Engineer: The target is a RelE/ParE family toxin from Periweissella: MKRKRKFIMYIDSQRHNYFAEYYQQLPKRDRKKMLALMIQIQEINLLIAQRQLWVRRVARDFYELRCYVDRGIMHCAYFFVVNDYYIITNAYLKIDKEQAYQEQLIAEKRKAEWSLTNAN

The starting design is a 93-residue minibinder: SDAKALDIVLKALAEVRKSNDEDSEEEYAFILQDLQAILAEMAVNSDIEEVRSILRKVPKVLPPFSKRFFENLDAFVDSFSEHREEFRELLDS

In silico complex, binder last:
Amino acid sequence: MKRKRKFIMYIDSQRHNYFAEYYQQLPKRDRKKMLALMIQIQEINLLIAQRQLWVRRVARDFYELRCYVDRGIMHCAYFFVVNDYYIITNAYLKIDKEQAYQEQLIAEKRKAEWSLTNAN
Amino acid sequence: SDAKALDIVLKALAEVRKSNDEDSEEEYAFILQDLQAILAEMAVNSDIEEVRSILRKVPKVLPPFSKRFFENLDAFVDSFSEHREEFRELLDS
Repeated sequence: MKRKRKFIMYIDSQRHNYFAEYYQQLPKRDRKKMLALMIQIQEINLLIAQRQLWVRRVARDFYELRCYVDRGIMHCAYFFVVNDYYIITNAYLKIDKEQAYQEQLIAEKRKAEWSLTNAN
Repeated sequence: SDAKALDIVLKALAEVRKSNDEDSEEEYAFILQDLQAILAEMAVNSDIEEVRSILRKVPKVLPPFSKRFFENLDAFVDSFSEHREEFRELLDS
């Protein structure tokens, strides 16, 4: 059964759209790759996406997109919600494990903030 | 041209697929995303039936693992057409 999913960008209480701010600074080629990847992840089987190294599961409800560019791999963290939405929390170019760990802490904090705002 | 770029990417995929080392896995994933970006741009800028005609040839040259990826080609094309306005807005923002 085909499921329809949509990415929604996390926007904080001060109206910061962290993904959009990062995305706007990218070269046009990289922006096209990231958008095409996001659109495709909405449509394909998650197991296939993981086997293609396009998505990695980082926690029970948390995933990361892996967008391959010439200078490395851009990571885009997102979490799954029951109503078939993916909420994007942050994006970054991976430099090392410590940076990735700190980015995941940020992602979990934004998920917690999202959950408080969207309770009931 | 889009056709020239597509041919280059498909030939690159075939060459990388012949390798079995770990470096080729990341290279394969990278090139598949280039293919995806080319197809997405074609779907936005071209007649959707023209894109479907091209896509019918792509599964014939890809390795078996990639067949599962292309099982969703129709959904990919339809989704991209539905998101054309969103695609443009994100690029222009």

How does it sit?

Analyst: Binder helix 2 lies across target Trp54 and Tyr68, with salt bridges to nearby lysines and arginines. Helices 4 and 5 cover the target helix running through Leu35, Ile39 and Gln40. Every structure and outcome here comes from computation, not measurement.

Engineer: Binder Gln33 rests against target Leu37, Trp54 and Tyr68 and hydrogen-bonds to the backbone of Arg66 and Tyr68. Binder Phe87 meets target Leu35, while Ser66 has no steady partner. Suppose Q33Y, S66N and F87V go in. What happens?

Analyst: Binding would likely weaken greatly, and no reliable pose emerges. Tyrosine probably cannot reproduce glutamine's backbone bonds, though three swaps share the blame.

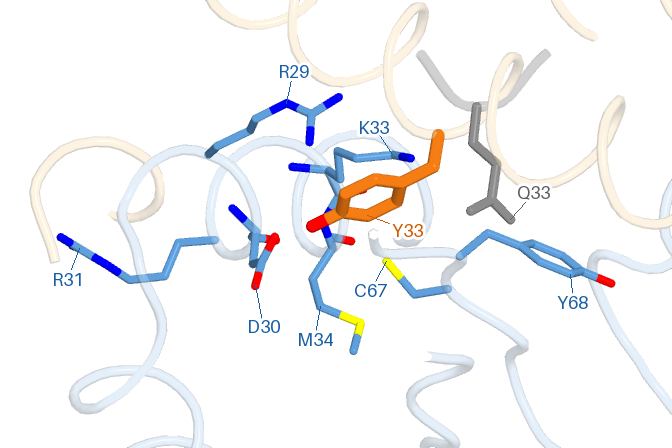
Q33Y overlaid on the earlier pose near target Lys33 and Tyr68, with the old side chain gray, the new orange and target residues blue. Here and below, any dashes link polar atoms that lie close in one sampled model; the text counts only contacts that most of the models share.

Engineer: Next are Q33F, R68M and E82F. Binder Arg68 grazes target Ile48, and Glu82 pairs with target Lys4. Better, worse or tie?

Analyst: Far worse in prediction, with no dependable placement. Phenylalanine's side chain supplies neither Gln33's hydrogen bonds nor Glu82's charge, and either loss could matter.

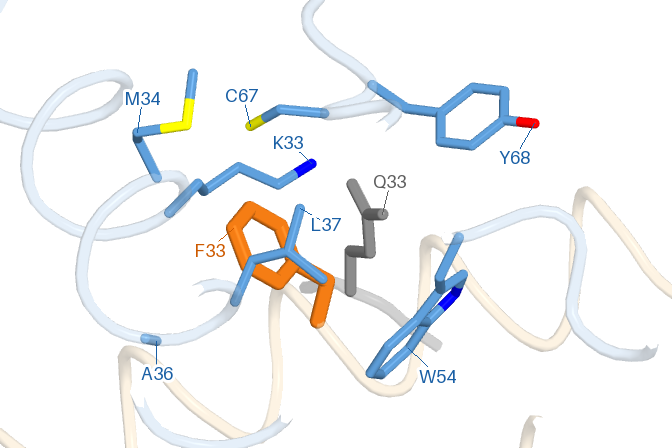
Q33F overlaid on the earlier pose, beside target Leu37, Trp54 and Tyr68.

Engineer: Binder Phe65 lies against target Arg51 and Gln52, Asn72 meets target Ile44, and His83 has no regular contact. How do F65D, N72D and H83N alter the interaction?

Analyst: It is predicted to stay about the same, so the start remains our reference, the best so far. Asp65 gains a salt bridge and backbone hydrogen bond with target Arg51, and Asp72 still meets Ile44. The new pairing may offset the lost ring and two hydrogen bonds lost elsewhere.

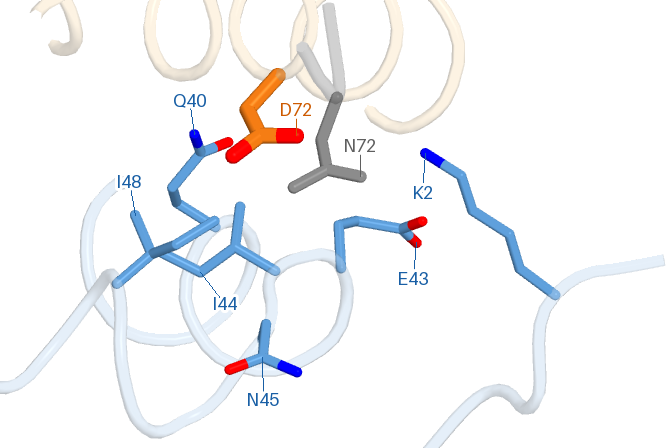
N72D near target Glu43 and Ile44.

Engineer: Binder Ala29 touches target Tyr68 and makes a backbone hydrogen bond with Trp54. Binder Asp34 pairs with target Arg29 and Lys33. Suppose we make A29R and D34Q, plus S66G and R68L at the margins?

Analyst: Binding would probably fall sharply, and the pose is uncertain. Adding positive charge and removing an acid plausibly suits this basic surface poorly.

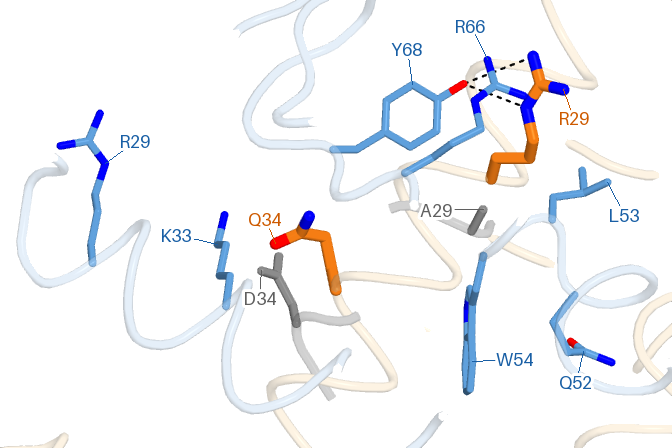
A29R and D34Q with target Arg29, Lys33, Trp54 and Tyr68.

Engineer: Binder Ser79 hydrogen-bonds to target Glu43. How would you tag S79K with A29L, Q33F and F87W, which enlarge residues facing target Tyr68 and Leu35?

Analyst: Far worse, as modelled, without a trustworthy pose. Every variant with a ring at binder position 33 has fared this way, suggesting glutamine matters, but none isolates it.

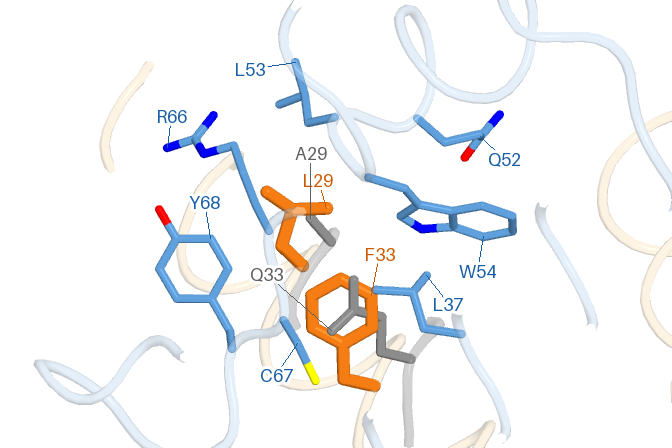
Q33F and A29L near target Leu37, Trp54 and Tyr68.

Engineer: Binder Leu91 only brushes target Arg31 and Lys32. What does L91I do to the interaction?

Analyst: The predicted interaction is enhanced, and this becomes the reference. Ile91 nestles against target Lys28, Lys32 and Leu35, with a backbone hydrogen bond to Arg31. Branching nearer the backbone may fit better against leucine and the lysines' greasy stems.

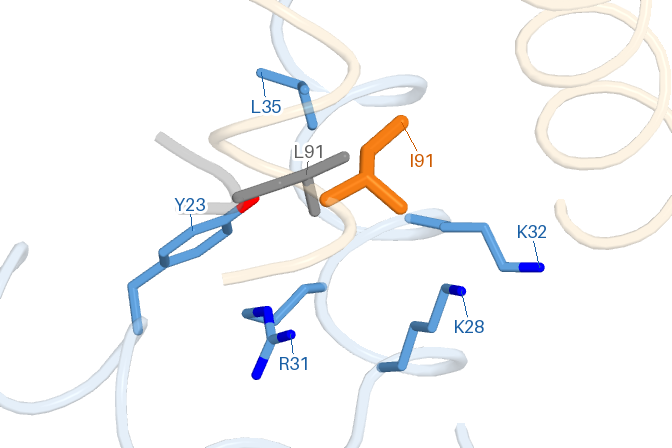
L91I among target Lys28, Arg31, Lys32 and Leu35.

Engineer: Binder Glu26 pairs with target Arg66 and touches Tyr68. Binder Phe30 covers target Tyr68, Val69 and Asp70, and Ala75 skims target Glu43. Suppose we introduce E26D, F30Q and A75I?

Analyst: Binding would likely drop a long way. Asp26 hydrogen-bonds to target Tyr68 but loses Arg66, and Gln30 keeps only Tyr68. Ile75 now leans on Glu43, apparently too little to repay the lost salt bridge and aromatic cover.

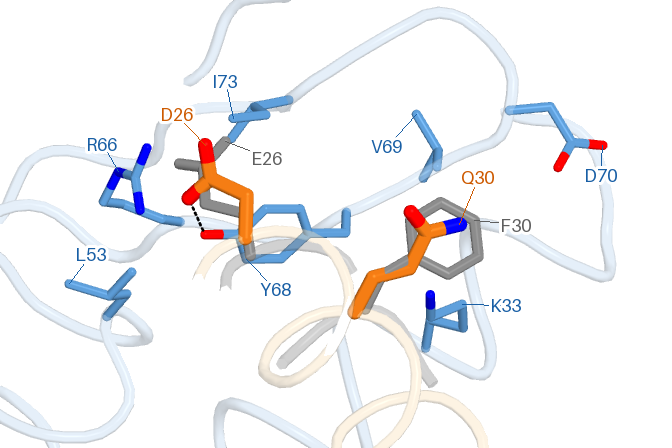
E26D and F30Q beside target Arg66, Tyr68, Val69 and Asp70.

Engineer: Binder Phe76 sits on target Ala36, Ile39 and Gln40. Is F76H better, worse or a tie?

Analyst: Far worse, by prediction, with no convincing pose. Histidine is smaller and more polar, probably a poor match for this largely nonpolar patch.

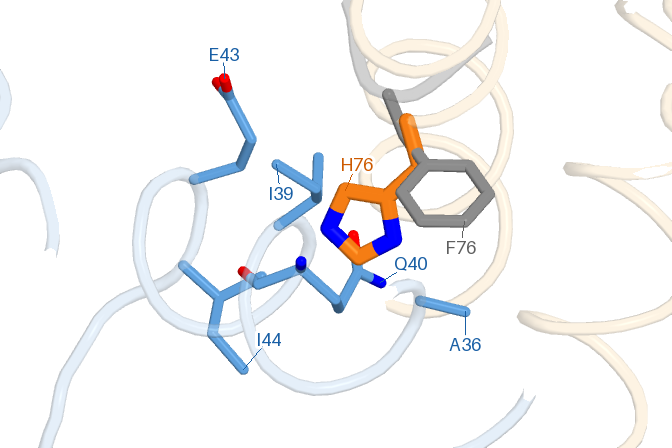
F76H overlaid on the earlier pose, near target Ala36, Ile39 and Gln40.

Engineer: Binder Leu32 rests on target Gln52 and Trp54. How does L32D change things?

Analyst: The computed interaction is greatly diminished, and the binder finds no clear position. Aspartate likely removes hydrophobic cover from the tryptophan and puts a charge where water is scarce.

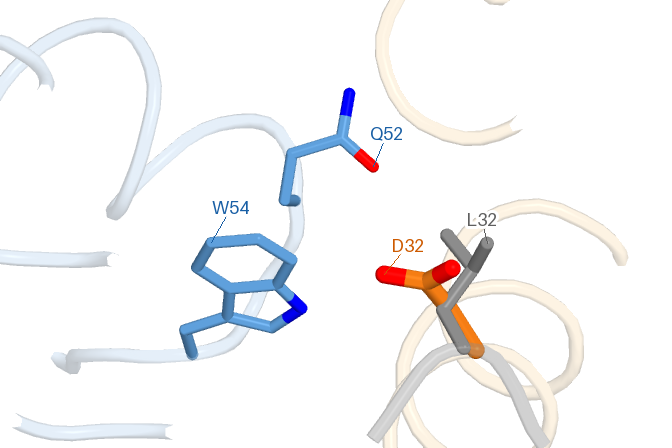
L32D beside target Gln52 and Trp54.

Engineer: Binder Gln36 touches target Ala36, Gln40 and Trp54, hydrogen-bonding to Ala36's backbone. Binder Ser93 has a backbone bond with target Arg31, while Asp2 and Ser46 lack steady contacts. Suppose we make D2L, Q36L, S46G and S93N?

Analyst: Binding would likely improve, and all four carry forward. Leu36 keeps the same neighbors without the hydrogen bond, Asn93 just brushes target Lys28, and the other two stay clear. Leucine may suit the tryptophan's nonpolar surface, but the credit is shared.

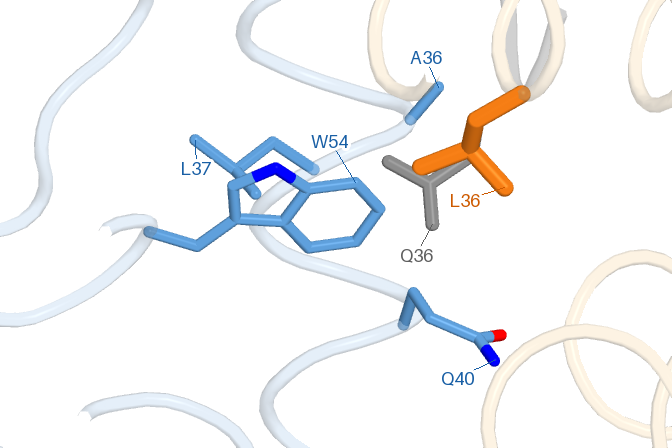
Q36L among target Ala36, Leu37, Gln40 and Trp54.

Engineer: Binder Tyr28 grazes target Gln52, Phe65 lies on Arg51 and Gln52, and Ile91 now makes a backbone bond with target Lys28. What tag do Y28S, F65W and I91V get?

Analyst: A predicted tie, so the reference stays. Ser28 loses touch, Trp65 keeps both neighbors, and Val91 meets target Lys32. These edge positions seem tolerant.

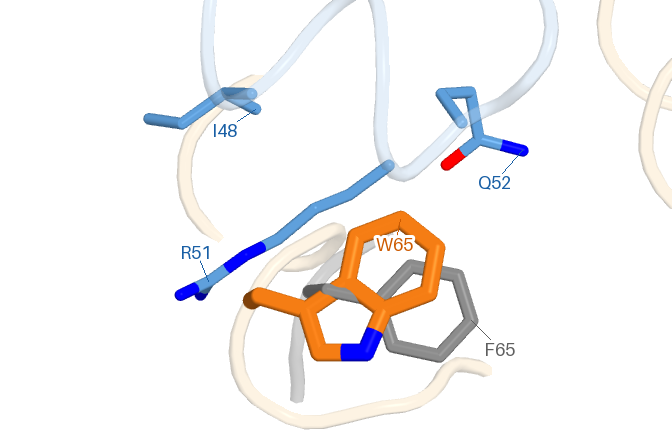
F65W near target Arg51 and Gln52.

Engineer: Binder Leu90 leans on target Arg31 and Lys32, Glu82 pairs with target Lys4, and Tyr28 still grazes Gln52. How do Y28H, E82Q and L90N affect the interaction?

Analyst: It is predicted to diminish, and the pose shifts. His28 still grazes target Gln52, Gln82 loses its partner, and Asn90 only skims target Met9 and Asn17. Losing both a charge pair and a hydrophobic contact may loosen this end.

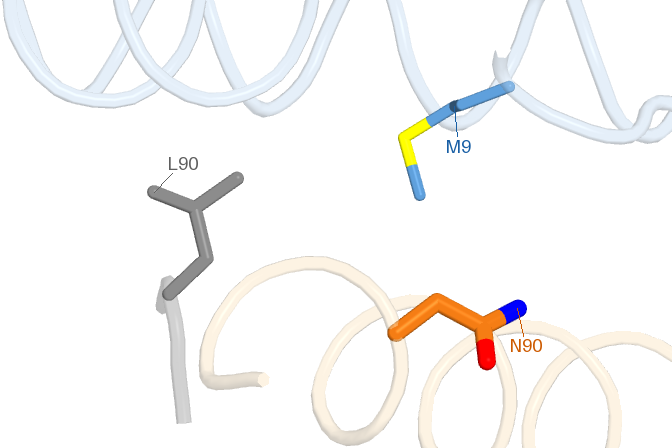
L90N near target Met9, with the old binder overlaid on the new pose.

Engineer: Binder Glu41 forms a salt bridge with target Lys32, Ser79 touches and hydrogen-bonds to target Glu43, and Val61 has no lasting contact. Suppose E41D, V61S and S79T go in?

Analyst: Binding would probably improve, making this the reference. Asp41 keeps the bridge and also nestles against Lys32. Thr79 trades Glu43 for target Ile39, perhaps through its extra methyl, while Ser61 stays clear. No swap can be credited alone.

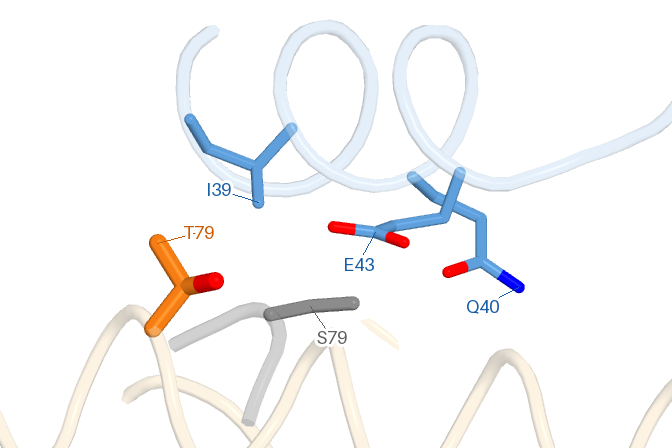
S79T near target Ile39, Gln40 and Glu43.

Engineer: Binder Asn72 now meets target Glu43 and Ile44, Phe76 covers Ala36, Ile39 and Gln40, and Phe87 covers Leu35 and Ile39. Better, worse or tie for N72D, F76H and F87V?

Analyst: Far worse in the model, with a shifted pose. His76 hydrogen-bonds to target Gln40 but leaves Ala36 and Ile39. Asp72 disengages, and Val87 hardly reaches its partners. Lost hydrophobic cover is the likely cost.

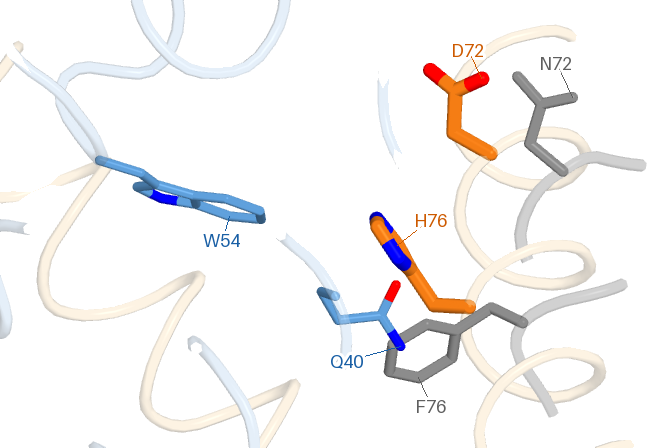
F76H and N72D with target Gln40 and Trp54, the old binder overlaid on the new pose.

Engineer: With binder Phe76 on that same patch, how does F76E alone alter the interaction?

Analyst: The predicted interaction is much diminished. Glu76 leaves the patch and lies against target Glu43, probably adding repulsion to the loss of the ring.

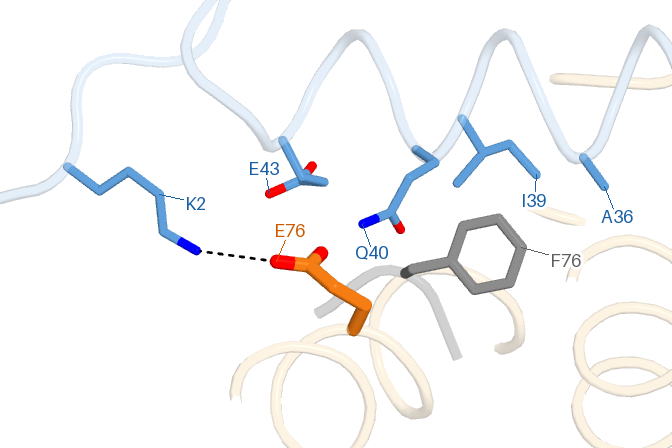
F76E near target Ala36, Ile39, Gln40 and Glu43.

Engineer: Suppose binder Phe76 takes F76H alone, on the current reference?

Analyst: Binding would likely weaken greatly here too. His76 only skims target Gln40. The intervening gains apparently cannot replace phenylalanine's cover of Ala36 and Ile39.

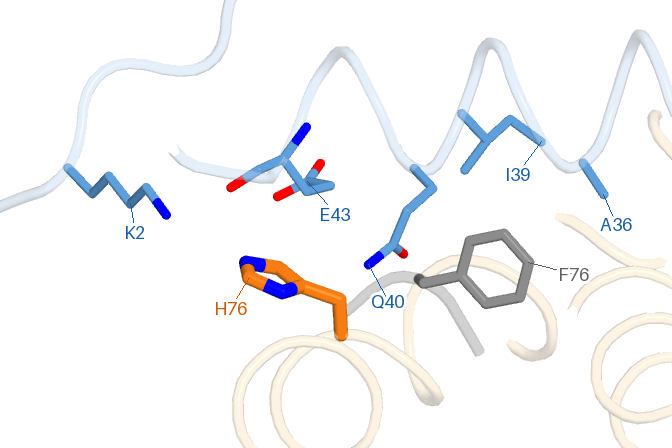
F76H near target Ala36, Ile39 and Gln40.

Engineer: Binder Ala29 touches target Tyr68, and Pro64 rests on target Gln52. Binder Tyr28 and Ala75 graze target Gln52 and Glu43, respectively. How do you tag Y28A, A29L, P64R and A75L?

Analyst: A computed tie, leaving the reference in place. Leu29 reaches target Leu53 and Trp54, Ala28 loses contact, and Arg64 and Leu75 make only glancing ones. Gains and losses may cancel, and leucine at 29 can apparently be accommodated.

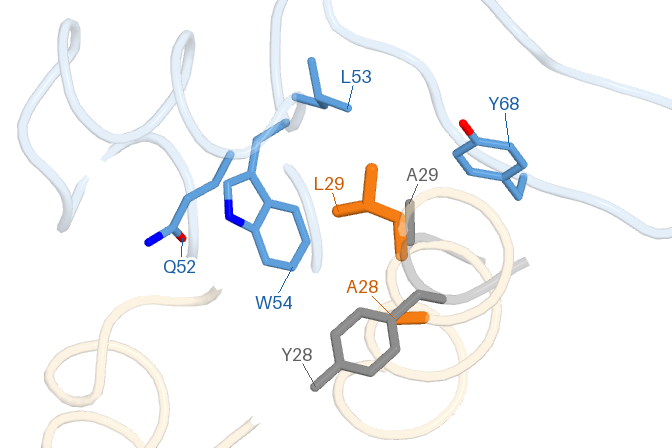
A29L and Y28A near target Gln52, Leu53, Trp54 and Tyr68.

Engineer: Binder Asp78 has no steady partner, while Asn72 and Phe76 sit along the target helix from Ala36 to Ile44. What do N72D, F76H and D78A do to the interaction?

Analyst: It is predicted to diminish sharply. His76 touches and hydrogen-bonds to target Gln40, while Asp72 and Ala78 hold nothing. F76H is a likely culprit, since it does such damage alone, whereas N72D appeared in an earlier tie.

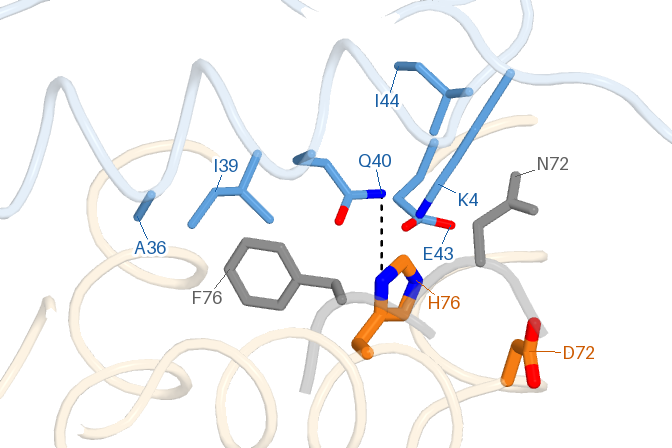
F76H and N72D near target Ile39, Gln40, Glu43 and Ile44.

Engineer: Which design comes out best overall?

Analyst: The one carrying L91I, then D2L, Q36L, S46G and S93N, then E41D, V61S and S79T. It is predicted to bind far better than the start, with a confidently modelled interface: SLAKALDIVLKALAEVRKSNDEDSEEEYAFILQDLLAILADMAVNGDIEEVRSILRKVPKSLPPFSKRFFENLDAFVDTFSEHREEFRELIDN

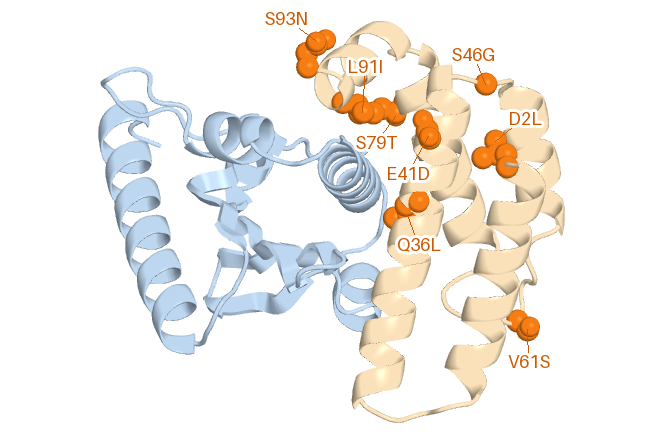
The final complex, with the target pale blue, the binder pale orange and side chains changed from the start as orange spheres.

Engineer: So what does this target want from a binder?

Analyst: The predictions favor hydrophobic cover over two areas. On the target helix bearing Leu35, Ala36 and Ile39, that means binder Phe76, supported by Phe80, Phe87, Thr79 and Ile91. Around target Trp54 and Tyr68, it means binder Leu32, Leu36 and Phe30, with Gln33 bonding to the target backbone. Acids at binder positions 26, 34 and 41 meet target Arg66, Lys33 and Lys32.

The single-swap evidence favors isoleucine over leucine at binder position 91 and argues against histidine or glutamate at 76 and aspartate at 32. Combined swaps also caution against rings at 33, shrinking Phe87, and polar replacements for Phe30 or Leu90. Edge positions such as 28 and 65 look freer to vary.